A valine on one strand of the target sits at the centre of this binding site, where side chains from two loops of a nanobody close around it. The target is a plastocyanin/azurin family copper-binding protein from Halobacteria, possibly a single domain of it. Every structure and outcome described here comes from computer prediction, and none has been tested in an experiment.

Target sequence: MAQETVKMEEYSFDPVRKTVSPDTAVVWKNVGSASHVVDSVQFHDVADQWQLRTQVLRSGDSAVYEFSEEGIYEYYCGLQGEDMCGVVLVGDVSLSKRLPCE

Starting nanobody: QVQLQESGGGLVQAGGSLRLSCAASEHINNIIVIGWFRQAPGKEREFVAAIHLFEDSKYYADSVKGRFTISRDNAKRTQYLQMSSLKPEDTAVYYCAASQIFSPDYDPSTYNYWGQGTQVTVSS

Computed backbone of the complex, before any changes:
Amino acid sequence: MAQETVKMEEYSFDPVRKTVSPDTAVVWKNVGSASHVVDSVQFHDVADQWQLRTQVLRSGDSAVYEFSEEGIYEYYCGLQGEDMCGVVLVGDVSLSKRLPCE
Amino acid sequence: QVQLQESGGGLVQAGGSLRLSCAASEHINNIIVIGWFRQAPGKEREFVAAIHLFEDSKYYADSVKGRFTISRDNAKRTQYLQMSSLKPEDTAVYYCAASQIFSPDYDPSTYNYWGQGTQVTVSS
Repeated sequence: MAQETVKMEEYSFDPVRKTVSPDTAVVWKNVGSASHVVDSVQFHDVADQWQLRTQVLRSGDSAVYEFSEEGIYEYYCGLQGEDMCGVVLVGDVSLSKRLPCE
Repeated sequence: QVQLQESGGGLVQAGGSLRLSCAASEHINNIIVIGWFRQAPGKEREFVAAIHLFEDSKYYADSVKGRFTISRDNAKRTQYLQMSSLKPEDTAVYYCAASQIFSPDYDPSTYNYWGQGTQVTVSS
């Protein structure tokens, strides 16, 4: 299974938009000092419904989600609010609409 | 419900070796870390060793570095703790654990899945 990393900085995910192939594990790593969570959400009707709610990720912590299906998977940090958000784009998909954090 | 089951504990003389095994009853989605903790009577549960499954990196408590080796067999969903040069201070119940969160402070409260424990007793 391929793997990719998204960094959680103080108030942002880096990158905000992450494109991966199907059967990719995405690891969120908290490289900042603040605590974060990764909460699944559907900001746009074109995005897919999915289920992720991590425990609190303190500085240096990481969590993973294994993506198997093509789709648009939006999320945010429930501790910071929707101004800290991101999307994983799995496969040959795109999101033309803006995220709340853009 | 996923269950972890340890085996391989027992009584051994100081300087001896034991190999602990931990098997999962079924696949667990989104596990990022597997590891071992131990608890001696009257003490808090303490970290022993862990493997980060996506970085393929291994971590050890200072008290066991050079003596213990953690490993896994992905096909069998089984992890192992090879313990060598055992000391009476290693006497404890050893617990297998897994988590969807990796924490570099190895806090037991971040672990989602636990075995029931296996007793290791090291006699002098």

Residues are numbered sequentially along each chain, not by an antibody scheme. The central valine is the target's V64, in a strand running from G60 to E66. The nanobody's CDR1 lies against this strand, CDR2 reaches the neighbouring target residues Q3, A25 and V27, and CDR3 spans the strand's beginning and the target loop holding Q55, L57 and R58.

All mutations are in the nanobody. Each mutant is built on the best design so far, the incumbent, and compared with it.

## Mutant 1: I34L and T110N

I34 in CDR1 has no lasting contact with the target, and T110 in CDR3 only brushes the target's Q55 and R58. The mutant ranks level with the starting design, which stays. L34 remains out of contact and N110 grazes Q55 alone, so these mild substitutions seem to leave the interface much as it was.

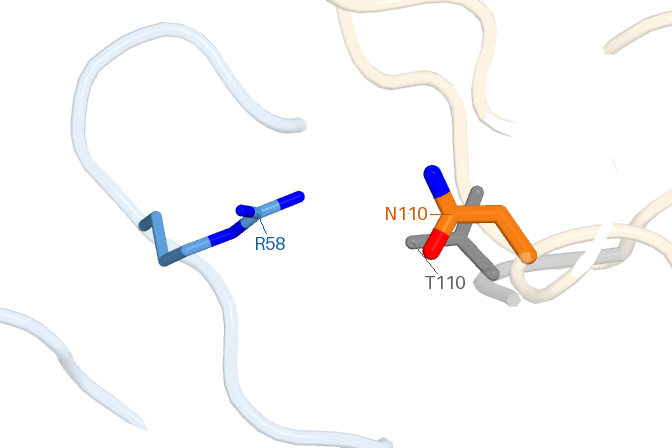
T110N beside the target's R58, with the old side chain in gray, the new one in orange and the target in blue. These views use one predicted model apiece and draw its polar contacts as dashes; the discussion ignores those that don't recur across predictions.

## Mutant 2: F102R

F102 in CDR3 makes a backbone-to-backbone hydrogen bond with the target's S62, the kind that pairs strands. With arginine here, the design ranks far worse, and the model cannot place it reliably on the target. Arginine has the same backbone groups, so the bond alone does not explain this. Perhaps the ring holds the loop in shape, or a long, charged side chain fits poorly.

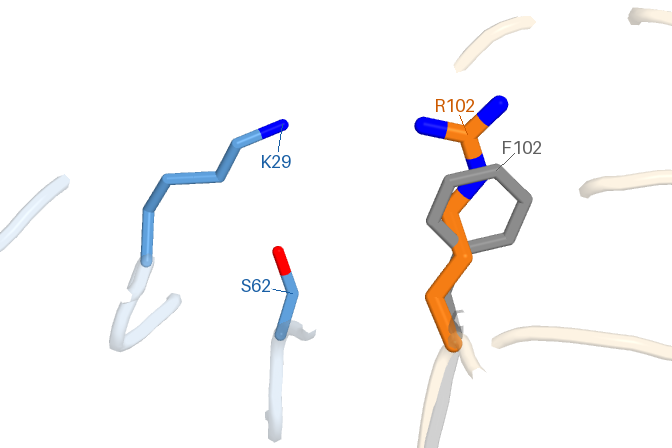
F102R with the target's K29 and S62.

## Mutant 3: D105Y and N112Y

In CDR3, D105 forms a salt bridge with the target's R58, and N112 hydrogen-bonds to the target's Q55. The double mutant ranks far worse and has no dependable predicted arrangement. Tyrosine lacks aspartate's charge and is much larger than either original residue. Lost polar contacts or crowding could be responsible, at either position.

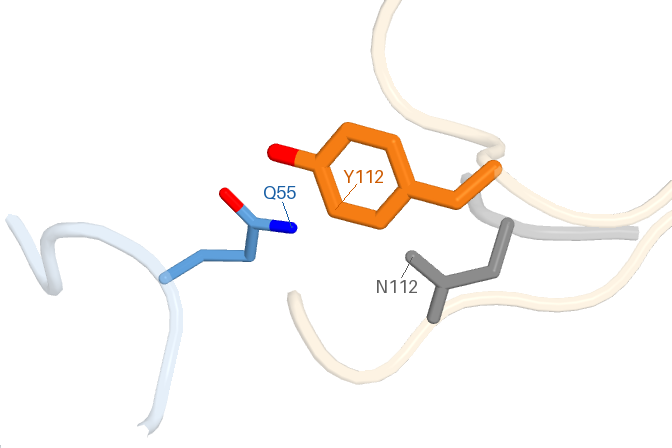
N112Y near the target's Q55.

## Mutant 4: N30S, I101V and F102R

N30 in CDR1 rests against the target's V64 and Y65 and hydrogen-bonds with E66. In CDR3, I101 lies against the target's Q55, L57 and D61, while F102 pairs with its S62. This combination ranks far worse, again without a trustworthy model of the complex. F102R did as much by itself, so we learn little about shortening residues 30 and 101.

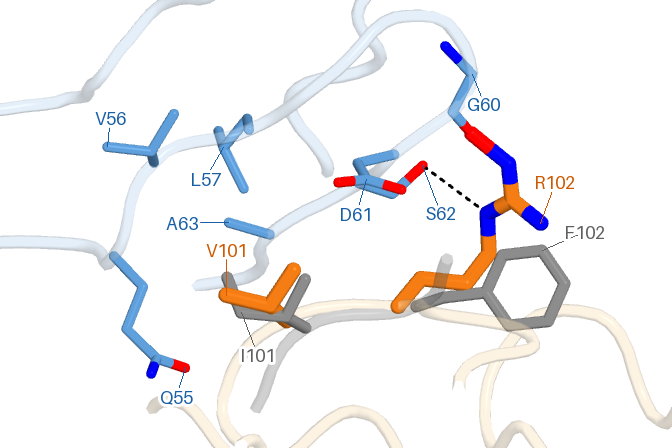
I101V and F102R beside target residues including Q55, L57, D61 and S62.

## Mutant 5: N29P and Q100F

The nanobody's N29, in CDR1, makes no consistent contact, and Q100 in CDR3 skims the target's S62, A63 and V64. The mutant ranks better and becomes the incumbent, carrying both mutations forward.

P29 lightly touches the target's E66, F100 skims the same stretch as before, and the nanobody's H27 gains a hydrogen bond to E66. Proline restricts the backbone and may steady CDR1, while phenylalanine may suit the nonpolar A63 and V64. Their contributions cannot be separated.

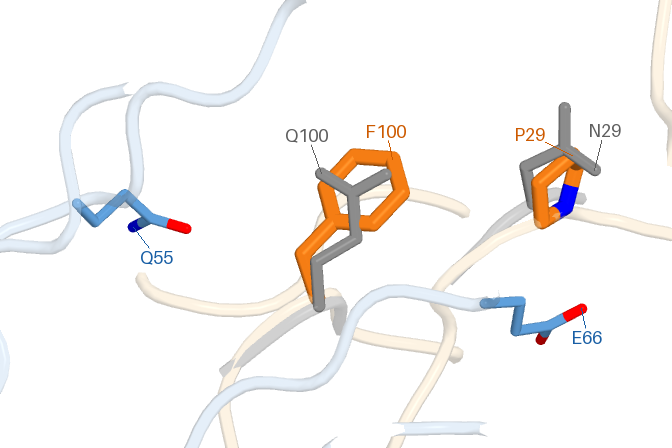
Q100F and N29P with the target's Q55 and E66.

## Mutant 6: F54Y, F100L and D105N

F54 in CDR2 leans on the target's Q3, A25, V27 and V64, and its backbone hydrogen-bonds to Q3. F100 lightly meets the central strand, and D105 pairs with the target's R58. The ranking hardly moves, and the incumbent stays.

Y54 keeps the backbone bond, rests on A25, V64 and E66, and hydrogen-bonds to E66. L100 remains peripheral, and uncharged N105 loses the salt bridge. Elsewhere in the nanobody, N112 recovers its bond to Q55, while H27 and the backbone of N30 lose theirs to E66. Gains and losses may cancel, but this design evidently does without the salt bridge.

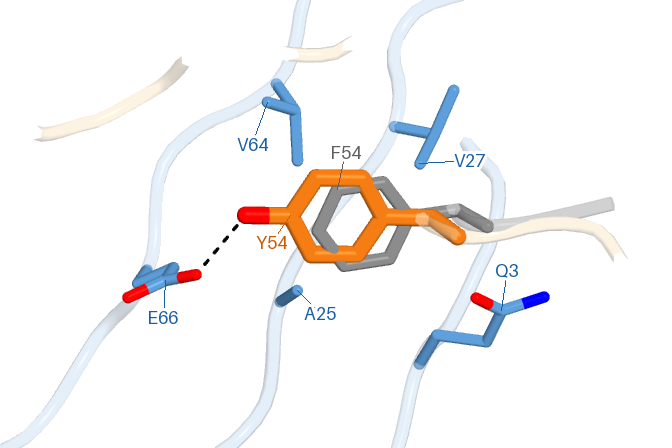
F54Y among the target's Q3, A25, V27, V64 and E66.

## Mutant 7: L53T, F54I and T110N

L53 in CDR2 does not engage the target, its neighbour F54 covers the patch from the target's Q3 to V64, and T110 grazes the target's Q55. Together the mutations rank better, and all three enter the new incumbent.

I54 keeps the backbone bond to Q3 and sits against Q3, V27 and V64, leaving A25. T53 stays out of contact and N110 still grazes Q55. The nanobody's N112 regains its bond to Q55, but H27 and the N30 backbone lose their bonds to E66, and its E55 loses a salt bridge to the target's K29. A compact, branched side chain may fit the valines well, though no mutant tests F54I alone.

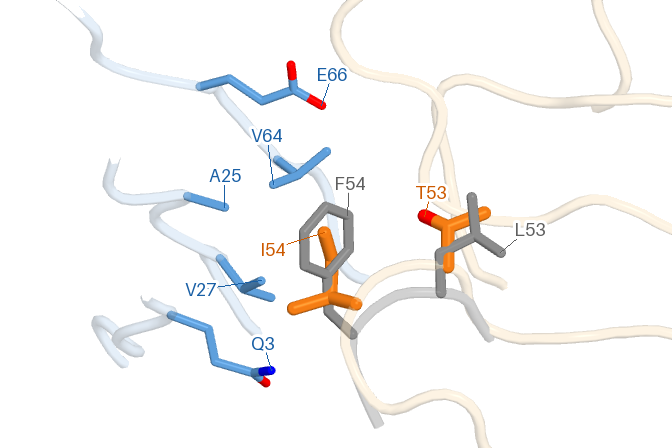
F54I and L53T with the target's Q3, A25, V27, V64 and E66.

## Mutant 8: V33T, D107P and N112D

Neither V33 in CDR1 nor D107 in CDR3 holds a contact with the target, whereas N112 hydrogen-bonds to its Q55. The mutant ranks about even and is not kept. T33 makes no contact, P107 brushes the target's R58, and D112 retains just a light touch on Q55. Either the lost bond matters little or another mutation compensates.

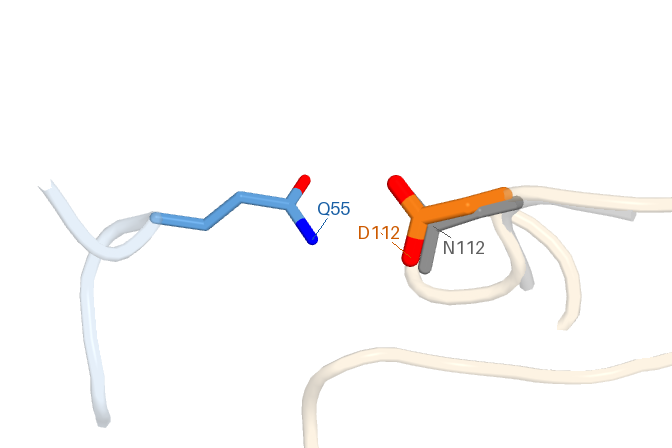
N112D beside the target's Q55.

## Mutant 9: I31V, D107P and N112D

I31 in CDR1 touches the target's V64 only lightly, D107 is out of contact, and N112 bonds to the target's Q55. This set ranks worse. V31 keeps the light touch, P107 makes no contact, and D112 again loses the bond. Asparagine can donate a hydrogen bond from its side chain and charged aspartate cannot, which offers one possible explanation.

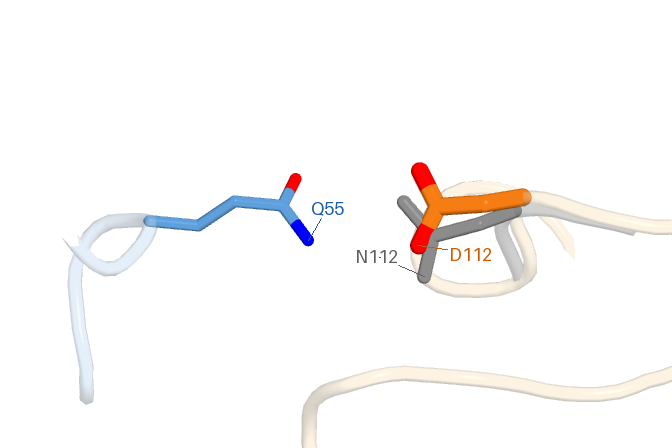
N112D and the target's Q55.

## Mutant 10: I31V, I34L and N112D

I31, at the edge of the target's V64, and N112, bonded to its Q55, now change along with the noncontacting I34. The result ranks worse than the incumbent. V31 and L34 behave like their predecessors, and D112 loses the Q55 bond, although the nanobody's H27 regains one to the target's E66. This mutant shares both I31V and N112D with the previous one, so either could be responsible.

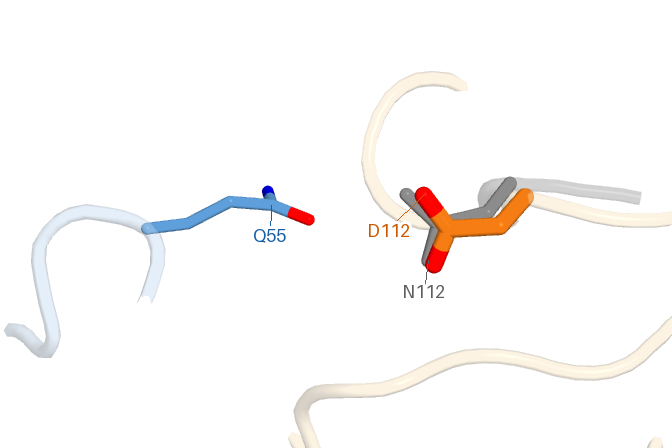
N112D next to the target's Q55.

## Mutant 11: I31V, I34L and D107P

Of these three nanobody residues, only I31 reaches the target, grazing V64. The mutant ties with the incumbent, which is retained, and the contacts at these positions are unchanged. Each mutation appeared in at least one of the previous two mutants, but N112 is intact here. That points to N112D as the liability, though mutant 8 shows it can be tolerated in some company.

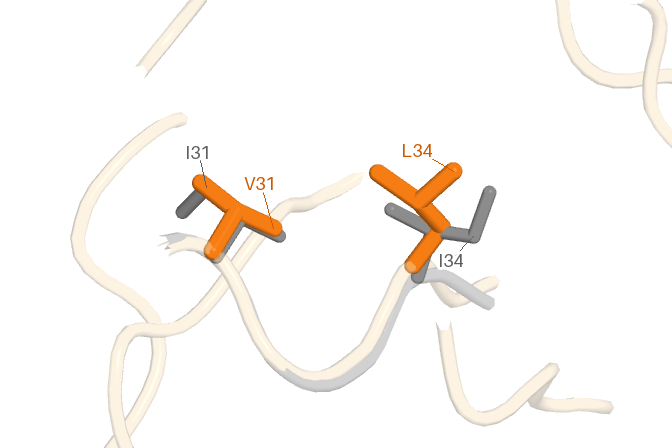
I31V and I34L, with no target residue close enough to draw.

## Mutant 12: I31V

Here I31, with its slight contact to the target's V64, changes alone. The ranking is essentially unchanged, and isoleucine stays. Valine makes the same slight contact despite being a carbon shorter, which strengthens the case against N112D.

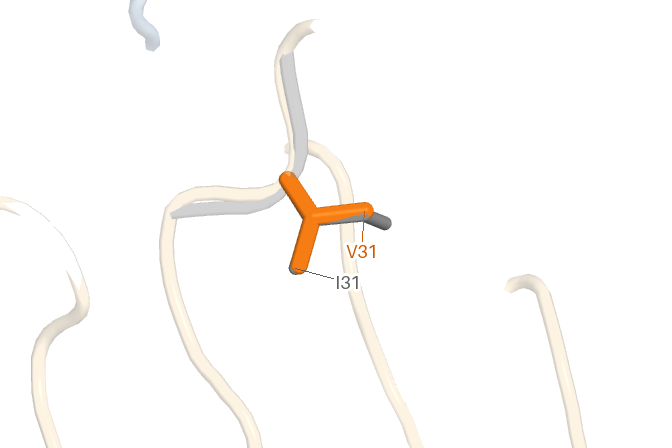
I31V, with no target residue near enough to show.

## Mutant 13: K58T and D107P

The nanobody's K58, in CDR2, and D107 both lack a persistent contact with the target. Replacing them leaves the design ranked much the same, and neither mutation is kept. T58 remains out of contact and P107 brushes the target's R58. These two charges appear to contribute little, at least when removed together.

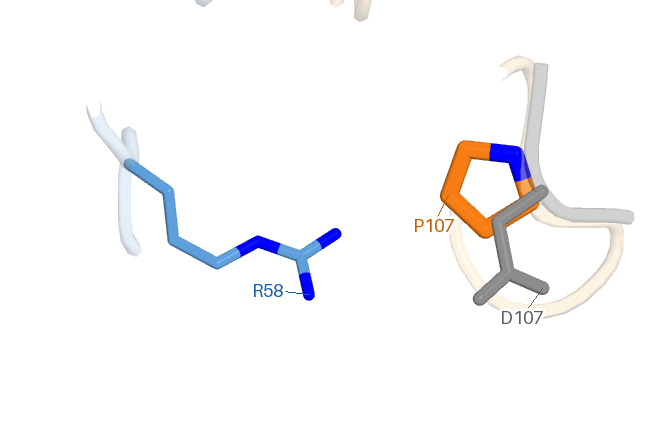
D107P near the target's R58.

## Mutant 14: I31F, F100H and F102H

I31 grazes the target's V64, F100 skims its Q55 and S62 through V64, and F102 makes the backbone bond to S62. The mutant ranks far worse, and its placement on the target is too uncertain to read contacts from. Histidine is smaller and more polar than phenylalanine. The result fits the earlier sensitivity of position 102, but H100 or the bulky F31 could also be at fault.

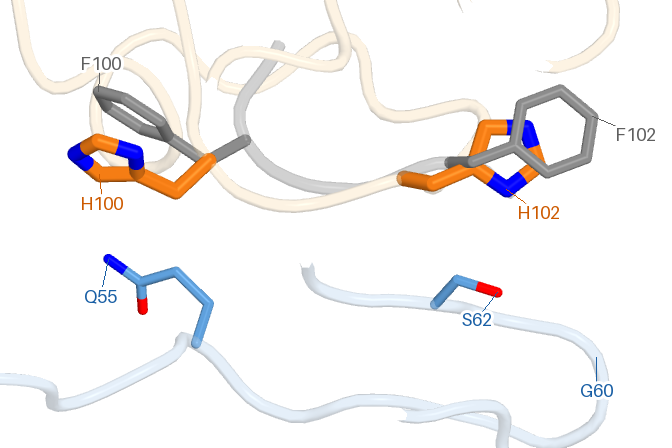
F100H and F102H with the target's Q55, G60 and S62.

## Mutant 15: V33T

V33 follows the contacting I32 in CDR1 but has no stable contact with the target itself. This single mutation ranks better and gives a new incumbent. T33 makes no contact either, so the contacts do not explain the gain. Threonine keeps valine's branched shape and adds a hydroxyl, which might help organize the loop. In hindsight, V33T may have offset N112D in mutant 8.

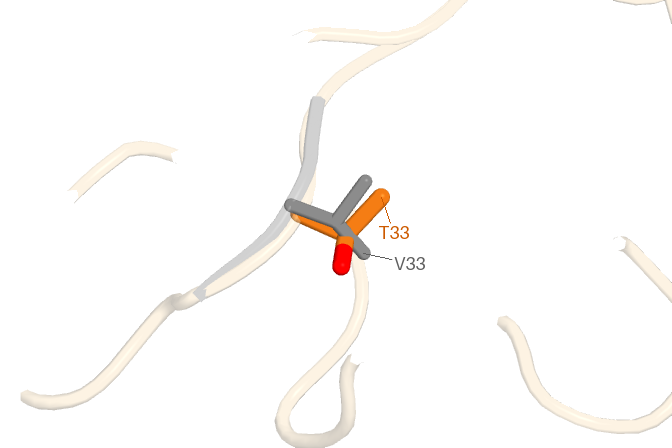
V33T, with no target residue within drawing distance.

## Mutant 16: I31L and F100Y

I31 and F100 both lie at the margin of the target's V64, and F100 also brushes Q55, S62 and A63. The mutant ranks alongside the incumbent without displacing it. L31 and Y100 reproduce those light contacts, suggesting room for a differently branched chain and an added hydroxyl.

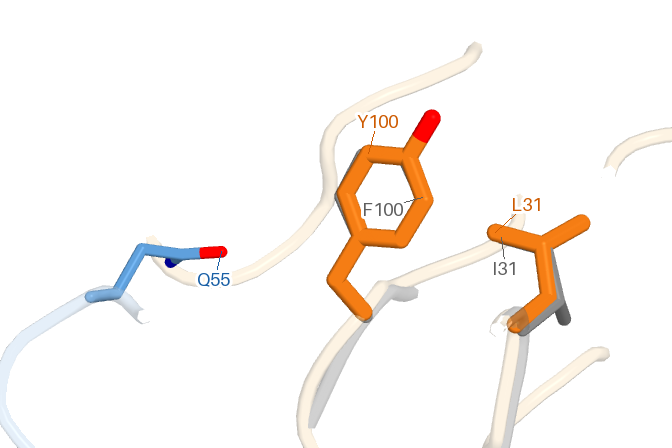
F100Y and I31L with the target's Q55.

## Mutant 17: I32L and F100I

I32 in CDR1 nestles against the target's V27, S62, A63 and V64, while F100 skims the same strand and Q55. The pair ranks far worse and is discarded.

L32 keeps the strand contacts but loses V27, and I100 touches what F100 did. Elsewhere, the nanobody's I54 loses V64 and N112 loses its Q55 bond, while I101 gains contact with A63 and the N110 backbone bonds to Q55. Leucine branches farther from the backbone than isoleucine, which may upset the fit around the valines. Position 100 has accepted several side chains, making I32L the likelier cause, but isoleucine there is otherwise untested.

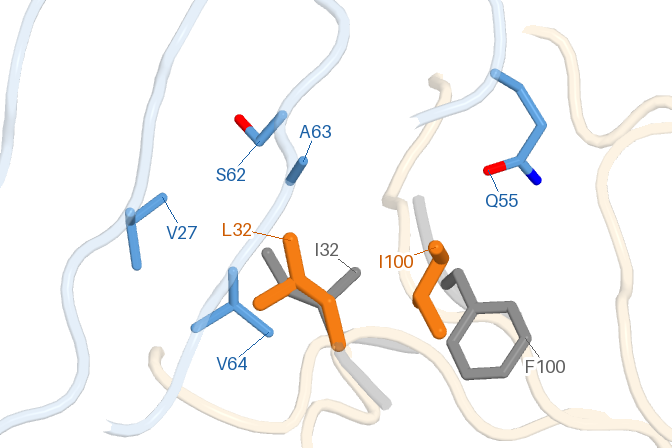
I32L and F100I with the target's V27, Q55, S62, A63 and V64.

## The resulting design

The best design overall is mutant 15, carrying N29P, V33T, L53T, F54I, Q100F and T110N. It ranks far better than the starting nanobody, and its interface is predicted with confidence.

Final nanobody: QVQLQESGGGLVQAGGSLRLSCAASEHIPNIITIGWFRQAPGKEREFVAAIHTIEDSKYYADSVKGRFTISRDNAKRTQYLQMSSLKPEDTAVYYCAASFIFSPDYDPSNYNYWGQGTQVTVSS

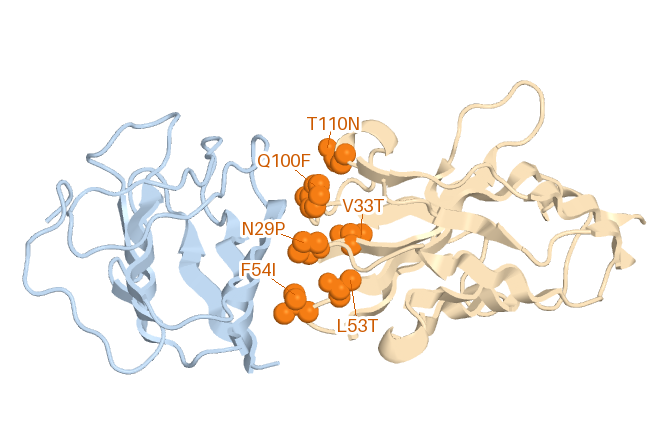
The final complex, with the target in pale blue, the nanobody in pale orange and side chains that differ from the start as orange spheres.

## What this target wants

The predictions favor nonpolar side chains around the target's V27 and V64. Isoleucines at nanobody positions 32 and 54 fill that role, with aromatic residues also accommodated at 54. Beside them, N30 lies against the target's V64 and Y65 and bonds to the backbone of E66.

In CDR3, the favored arrangement has I101 against the target's Q55 and L57, F102 pairing with the S62 backbone, S103 hydrogen-bonding to D61, and P104 against G60. Position 112 appears to prefer a neutral amide that can bond to Q55. D105 supplies a salt bridge to the target's R58, although one mutant holds its rank without it. Away from direct contact, threonine is preferred to valine at 33.

The clearest thing to avoid is arginine at 102. With less certainty, because they were tested only in combination, the predictions also disfavor aspartate at 112, tyrosines at 105 and 112 together, I32L with F100I, and histidines at 100 and 102 with phenylalanine at 31.